# Shaping a minibinder against a YARHG domain-containing protein

A phenylalanine sits on a strand just short of the target's C-terminus, in a site where aromatic side chains mingle with acidic ones. The target was a YARHG domain-containing protein from Roseobacteraceae, and the binder was a three-helix, 63-residue minibinder.

Target sequence: MRLSHFVSALVALPFIASTAQADERCNDLWFTRNAIINQAGYCFGSPLGQALFDNSDCQGKSVTLSSEAQRQVAQVQEMEKQANCRVDSSASWLDLQDLAQRRKLWHFPIWDDFESACIGWLSSPAALRAGHNTEAPLIGQIQVGDTVRYGHQVWGDWSYAMIFDANWAFKTAGWINFNEADEACEEFAG

Starting binder: MPGIIRYLRQLYLENGGEFSEEILKIFEKYDEIKRNKGKDKEKVKELKKEAKELLDKIREAEK

A model of the two together, with the target as the first chain:
């Protein structure tokens, strides 16, 4: 029995995992960049842009971005370039677990490569908001026992979080404020 | 605790100066706690308090 043949099969597993993470990161980055542009009034011509964003009252294909939006778009574009992202804009859907929640957002999360988790939420149920301020609408809630996944850039006391149940089934997502909520976990990773 | 550590990490990457040594001490303690997945609740409670105090100190200095 050759050890090299068995080792080749094991190497294939890490390769598959890396490919899945790259797709998630690229879809994440693509959505944030285009959500910022759409919020400024951009009219999408691509099938994917039309499927994901409201083009009914857009302004055109030459929109003015605030200084902050310009910085965020430039940062996201550079991250997409470094990751060699190849999002298919002719598709009719984007594979993001939290897509439905992202379409409700006022402020869009930016991927940060520092994944971490609060496993088994111990604190009182916590509000998830559409944006990183206390006036943004509630769009979800963290419940006791939930797993809270982080992986996006922080905005002061605000973090974008994706929420899973104890079996890692996706539940919801949004912005949490750690001045409003106390974070306590049975375990943590990252 | 992961939430407040993520905030301190971002401050460390953005500012790179006055509080860097204090933030790195928090990270060293956090790494030790993570080896046990945060199950030592007394150590977690102590570090969470220390991290919050450092964050308040950084915020005050920025006023």
């Amino acid at each position: 029995m050759r050890l090299s043949h068995f080792v080749s099969a094991l190497v294939a597993l890490p390769f598959i995992a890396s490919t899945a993470q790259a797709d998630e990161r690229c879809n994440d980055l693509w959505f944030t960049r285009n959500a910022i542009i759409n919020q400024a009034g951009y009219c999408f011509g691509s099938p994917l842009g039309q499927a994901l964003f409201d083009n009914s009252d857009c302004q055109g294909k030459s929109v003015t971005l605030s200084s902050e939006a310009q910085r965020q778009v430039a940062q996201v574009q550079e991250m997409e370039k470094q990751a060699n992202c190849r999002v298919d804009s002719s598709a009719s859907w984007l594979d993001l677990q939290d897509l439905a929640q992202r379409r409700k957002l006022w402020h869009f999360p930016i991927w940060d490569d520092f994944e971490s988790a609060c496993i088994g939420w111990l604190s009182s149920p916590a509000a998830l908001r559409a944006g990183h301020n206390t006036e943004a609408p509630l769009i979800g809630q963290i419940q006791v026992g939930d797993t809270v996944r982080y992986g996006h850039q922080v905005w002061g006391d605000w973090s974008y979080a994706m929420i899973f149940d104890a079996n890692w089934a996706f539940k919801t997502a949004g912005w949490i404020n750690f001045n409003e909520a106390d974070e306590a976990c049975e375990e943590f990773a990252g | 605790m992961p939430g407040i550590i993520r905030y301190l990490r971002q401050l460390y990457l953005e500012n790179g100066g006055e509080f860097s040594e204090e933030i790195l001490k928090i990270f060293e303690k956090y790494d030790e706690i993570k080896r046990n997945k945060g199950k030592d609740k007394e150590k977690v409670k102590e570090l969470k308090k220390e991290a919050k105090e450092l964050l308040d100190k950084i915020r005050e200095a920025e006023k």

All structures and outcomes here were computed, and none was tested experimentally. Each round was made from, and compared with, the best design so far. Residues numbered above 100 belong to the target, and the rest to the binder.

## Round 1: Q10→W

In complex with the target, the Q10→W variant was predicted to lose much affinity. On helix 1, Q10 had rested against V154 and hydrogen-bonded to its backbone. The variant could not be placed reliably, perhaps because tryptophan cannot reproduce that fit.

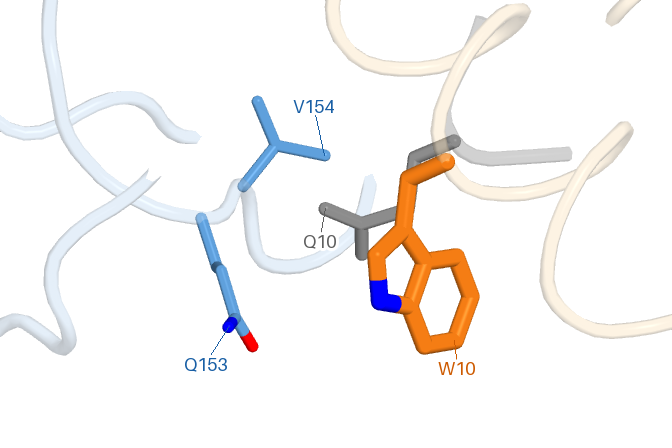
Q10→W beside Q153 and V154, with the old side chain gray, the new one orange and target residues blue. Throughout, dashed lines are the polar contacts of just the one model drawn; the text counts only contacts that most of the models share.

## Round 2: R9→Y/Q10→I

Carrying R9→Y/Q10→I, the binder was severely impaired in modelled binding. R9 had lain against F114, and no dependable pose remained. Isoleucine cannot make Q10's side-chain hydrogen bond, although either replacement could have been responsible.

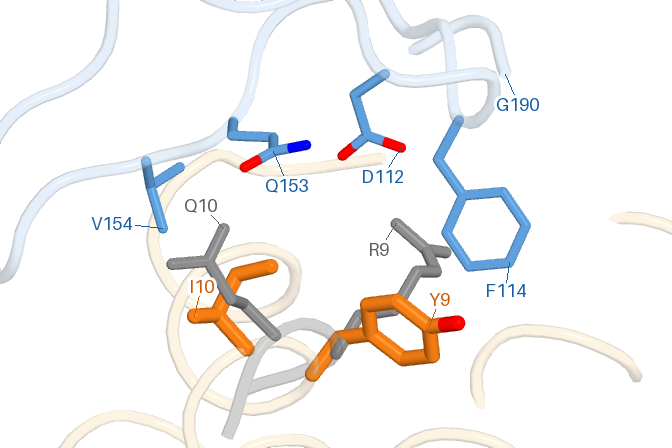
R9→Y/Q10→I with D112, F114, Q153 and V154.

## Round 3: P2→Q/G38→D

P2→Q/G38→D probably left the binder holding less tightly, by the prediction. In the N-terminal loop, Q2 kept proline's contacts with Y150 and F188 and added hydrogen bonds to S116, A117 and E183. G38, in a later loop, had grazed E186 and F188, while D38 made no lasting contact. Backbone bonds from G3 to E183 and K37 to F188 disappeared, possibly outweighing the additions.

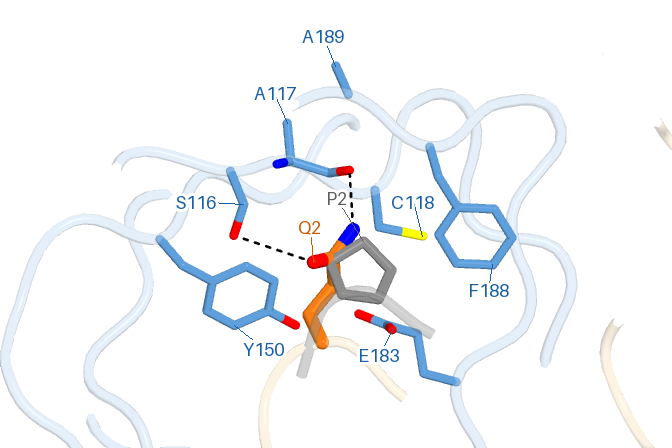
P2→Q among S116, A117, Y150, E183 and F188.

## Round 4: M1→N/K48→H

The way I see it, M1→N/K48→H was a large predicted loss for binding. M1 had touched F188, and K48 on helix 3 had formed a salt bridge with D182; both had hydrogen-bonded to E183. Giving up a hydrophobic side chain and a dependable positive charge together left no credible pose.

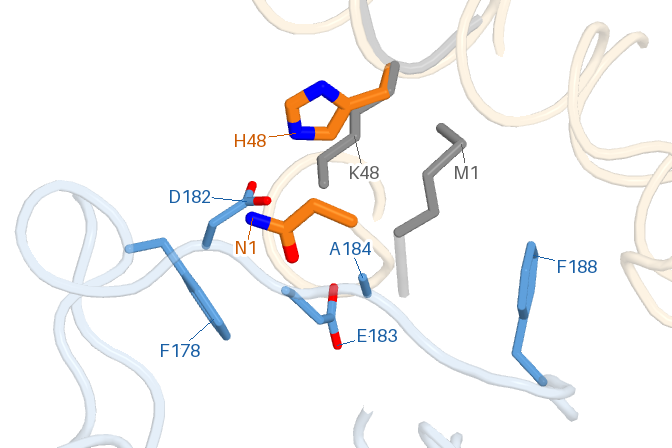
M1→N/K48→H laid onto the earlier pose, near D182, E183 and F188.

## Round 5: K41→L/K48→R

The K41→L/K48→R variant was computed to have sharply reduced affinity. K41, on helix 3, had hydrogen-bonded to the backbone of C185 and E186, which a leucine side chain cannot do. Arginine preserved the charge at 48, but with the pose uncertain, the two effects could not be separated.

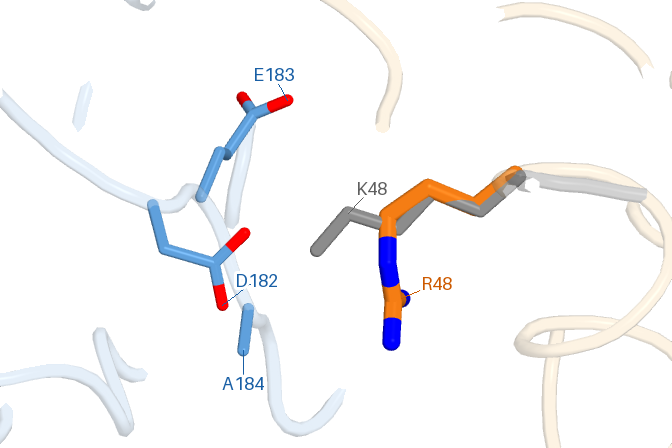
K48→R laid onto the earlier pose, near D182, E183 and A184.

## Round 6: R6→K/Q10→W

With R6→K/Q10→W, predicted binding was badly impaired, and no trustworthy pose emerged. On helix 1, R6 had paired with D112, leaned on Y150 and hydrogen-bonded to S116 and the backbone of F114 and H152. Lysine offers fewer donors, but Q10→W alone had already been damaging, so this said little about lysine.

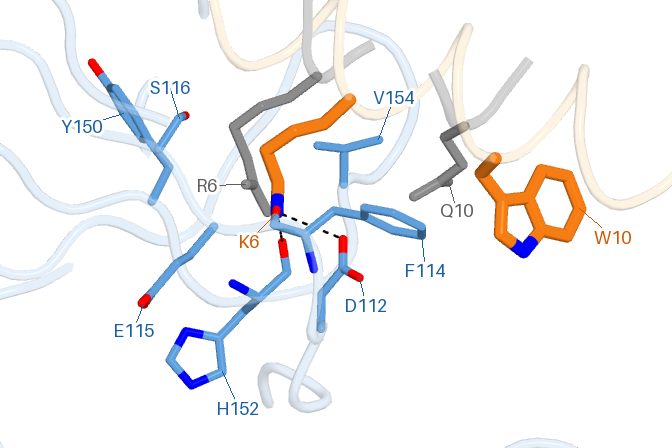
R6→K/Q10→W with D112, F114, S116, Y150, H152 and V154.

## Round 7: L55→H

According to the model, L55→H probably loosened binding. L55, on helix 3, had only brushed D157, whereas histidine hydrogen-bonded to it, and R6 gained contact with F114 and G151. These additions did not explain the decline.

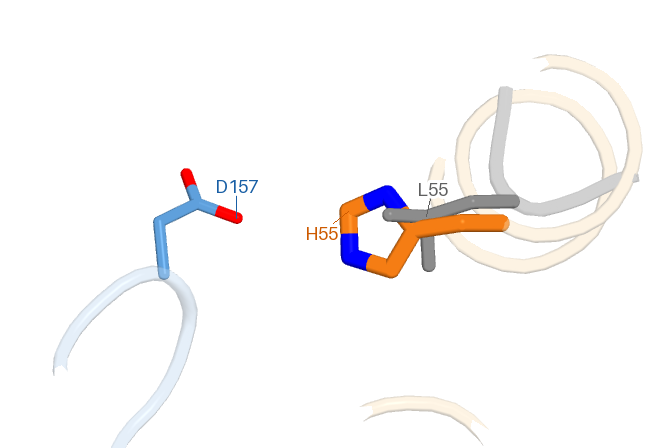
L55→H beside D157.

## Round 8: Q10→S/Y30→S

I read Q10→S/Y30→S as a heavy loss for predicted binding. Q10 had reached V154, and Y30 on helix 2 had lain against F188. Serine was plausibly too short for either job, and the binder's position became uncertain.

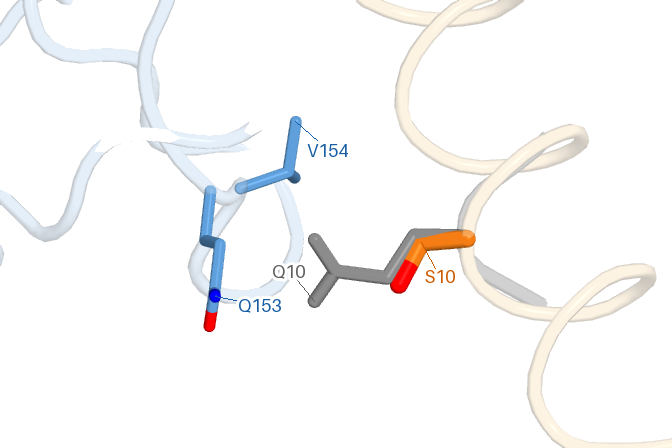
Q10→S laid onto the earlier pose, near Q153 and V154.

## Round 9: R6→W

In the modelled complex, R6→W was strongly affinity-reducing and left no reliable pose. This replacement isolated position 6. Tryptophan lacks arginine's charge and spread of donors, so losing the network around D112 and S116 was a likely cause.

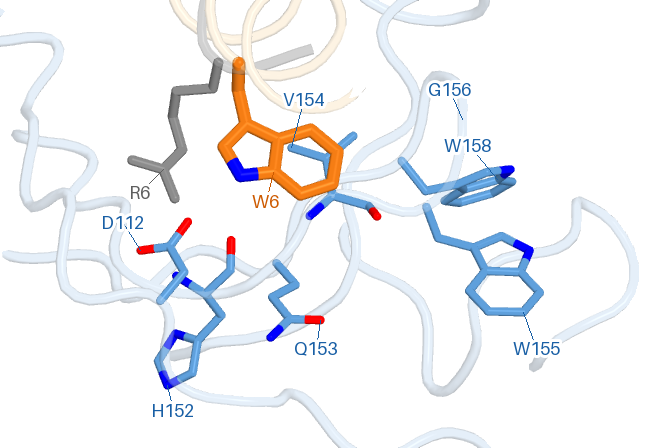
R6→W laid onto the earlier pose, near D112, H152 and V154.

## Round 10: K34→F/K37→Y

Bearing K34→F/K37→Y, the binder was expected to bind far worse. K34, on helix 2, had hydrogen-bonded to the terminal G190, and K37 in the following loop had touched E187 and bonded backbone to backbone with F188. No convincing pose survived; two neutral rings may have suited this acidic tail poorly.

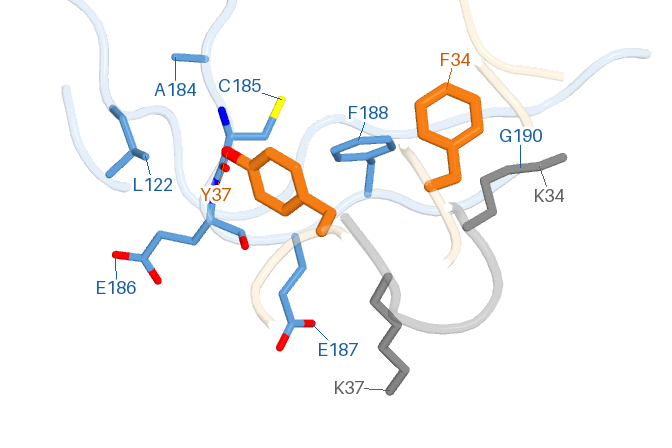
K34→F/K37→Y laid onto the earlier pose, near E187, F188 and G190.

## Round 11: R6→T/Y30→V

R6→T/Y30→V probably made binding much weaker, going by the prediction. Threonine lacks R6's reach and charge for D112, and valine offers F188 less surface than Y30 did. The binder could not be placed with confidence, as with the earlier replacements at 6.

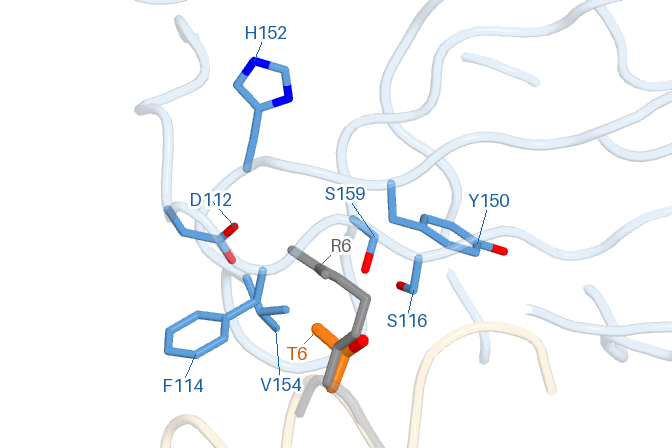
R6→T laid onto the earlier pose, near D112, F114, S116 and Y150.

## Round 12: Y7→K/V44→I

As I see it, Y7→K/V44→I was a predicted gain for binding. On helix 1, Y7 had covered V154, G156 and D157, whereas K7 met V154 and F178. On helix 3, I44 kept valine's contact with F188. I4 also reached F178, while M1 and K37 released F188 and K39 left E187.

A flexible cation may suit this acidic site, and isoleucine may fit F188 more snugly, but neither was tested alone. Both were carried forward.

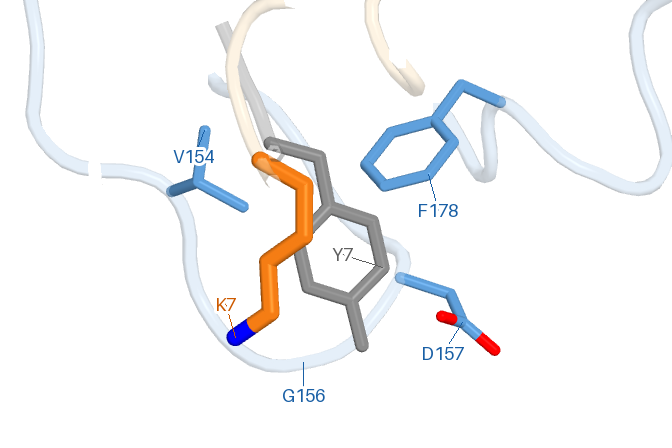
Y7→K with V154, G156, D157 and F178.

## Round 13: G3→I

The G3→I variant was predicted to enhance affinity. At the start of helix 1, glycine had merely skimmed S159, F178 and E183. Isoleucine nestled against these and Y150, with a backbone hydrogen bond to E183, apparently filling a hollow between aromatic rings.

Elsewhere, K41 gained a salt bridge with E186, K48 switched from D182 to E183, and M1 bonded to G190's backbone. R6 lost its bond to H152, and Y30 left F188. G3→I joined the best design so far.

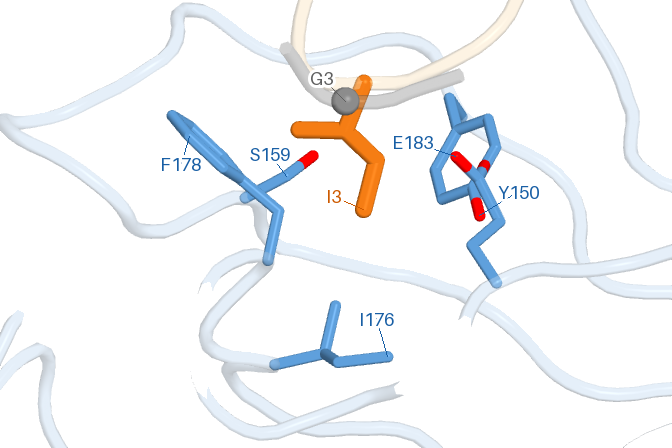
G3→I among Y150, S159, I176, F178 and E183.

## Round 14: K48→Y

Carrying K48→Y, the binder was greatly impaired in computed binding. Lysine's salt bridge and hydrogen bond with E183 gave way to a glancing contact with D182, and M1 lost its hold on F114, S116 and A189. Charge likely mattered here, though round 5 left open whether arginine could serve.

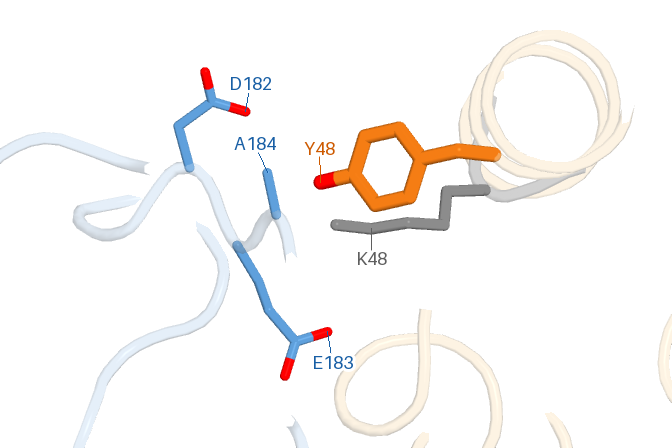
K48→Y near D182, E183 and A184.

## Round 15: P2→R

P2→R probably left the binder attached far less tightly, the model suggested. Proline had rested on F188, and the variant had no dependable pose. Proline's rigid ring may have organized the N-terminus in a way that neither arginine nor glutamine could.

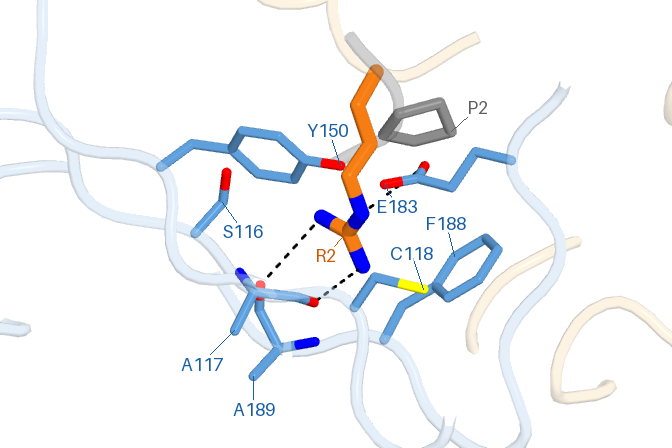
P2→R among S116, Y150, E183 and F188.

## Round 16: K37→Y

To my eye, K37→Y was a non-event for predicted binding, and it was not kept. By now K37 had no steady target contact, and tyrosine only grazed E187. This cast suspicion on K34→F in round 10, although K37 had still been engaged then.

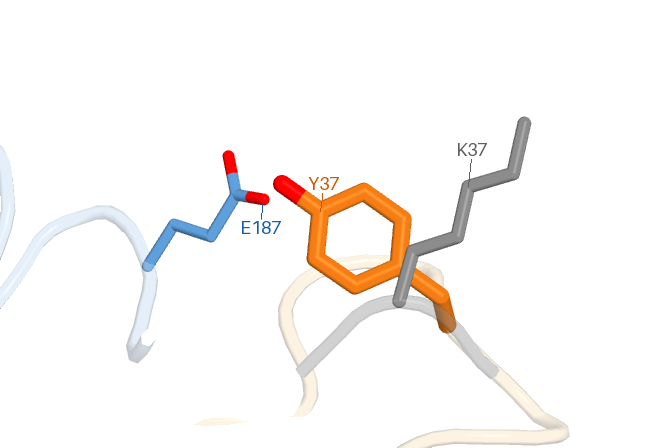
K37→Y beside E187.

## Round 17: I4→M/Y30→H

For the complex, I4→M/Y30→H was modelled as a large reduction in affinity. On helix 1, M4 still touched F178, but H30 traded tyrosine's hydrogen bond to G190 for contact with F188. The binder shifted, and M1 lost F114, S116 and A189. Either replacement might have caused the slip.

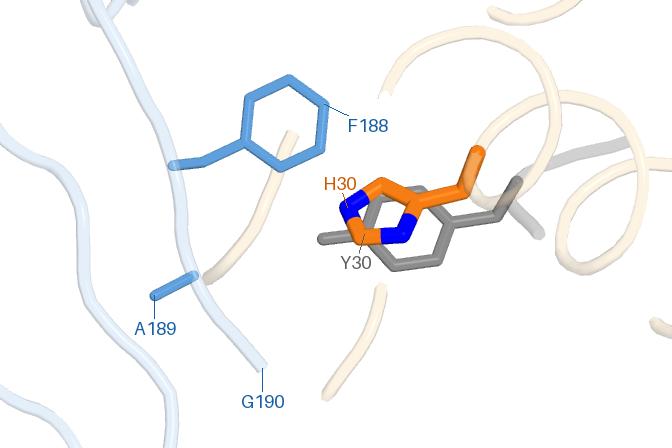
Y30→H near F188, A189 and G190.

## Round 18: P2→A

With P2→A, the binder was much impaired in predicted binding. Alanine removed the ring that had met F188, and the pose became unreliable. Because a small side chain fared as poorly as arginine, proline's own shape seemed more important than size alone.

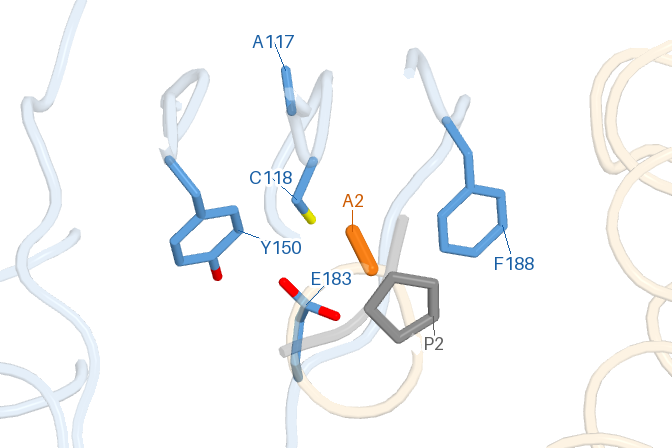
P2→A among A117, Y150, E183 and F188.

## The resulting design

The best design overall came from round 13. It carried G3→I/Y7→K/V44→I and was predicted to bind far better than the start, with a confidently modelled interface.

Final binder: MPIIIRKLRQLYLENGGEFSEEILKIFEKYDEIKRNKGKDKEKIKELKKEAKELLDKIREAEK

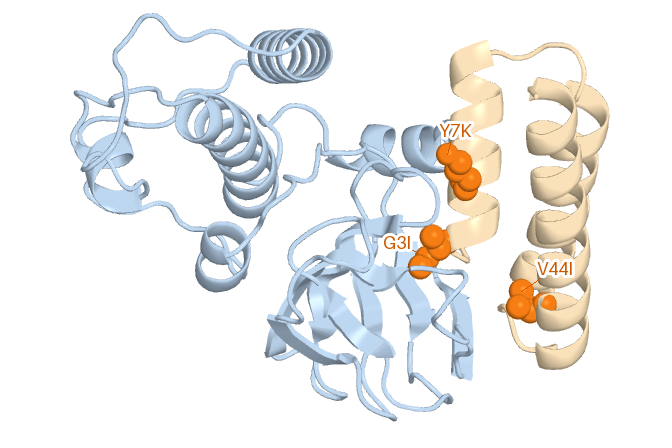
The final complex, with the target pale blue, the binder pale orange and the side chains that differ from the start as orange spheres.

## What this target wants

The predictions favored a hydrophobic center with polar anchors around it. In the center, that meant proline at binder position 2 against the target's F188, and isoleucine at 3 between Y150 and F178. I4 on F178, K7 on V154 and I44 on F188 completed the surface, though their individual contributions were unresolved.

Around it, the predictions favored arginine at 6 for D112 and S116, glutamine at 10 for V154's backbone, and lysine at 48 for E183. M1, Y30 and K34 held the target's C-terminus and K41 paired with E186, but these were only ever replaced in pairs.

The clearest things to avoid were replacing P2 and putting large aromatic rings at 6, 10 or 48. Histidine at 55 also lowered predicted binding despite its new hydrogen bond. The one replacement that helped by itself put a hydrophobic side chain where glycine had left room.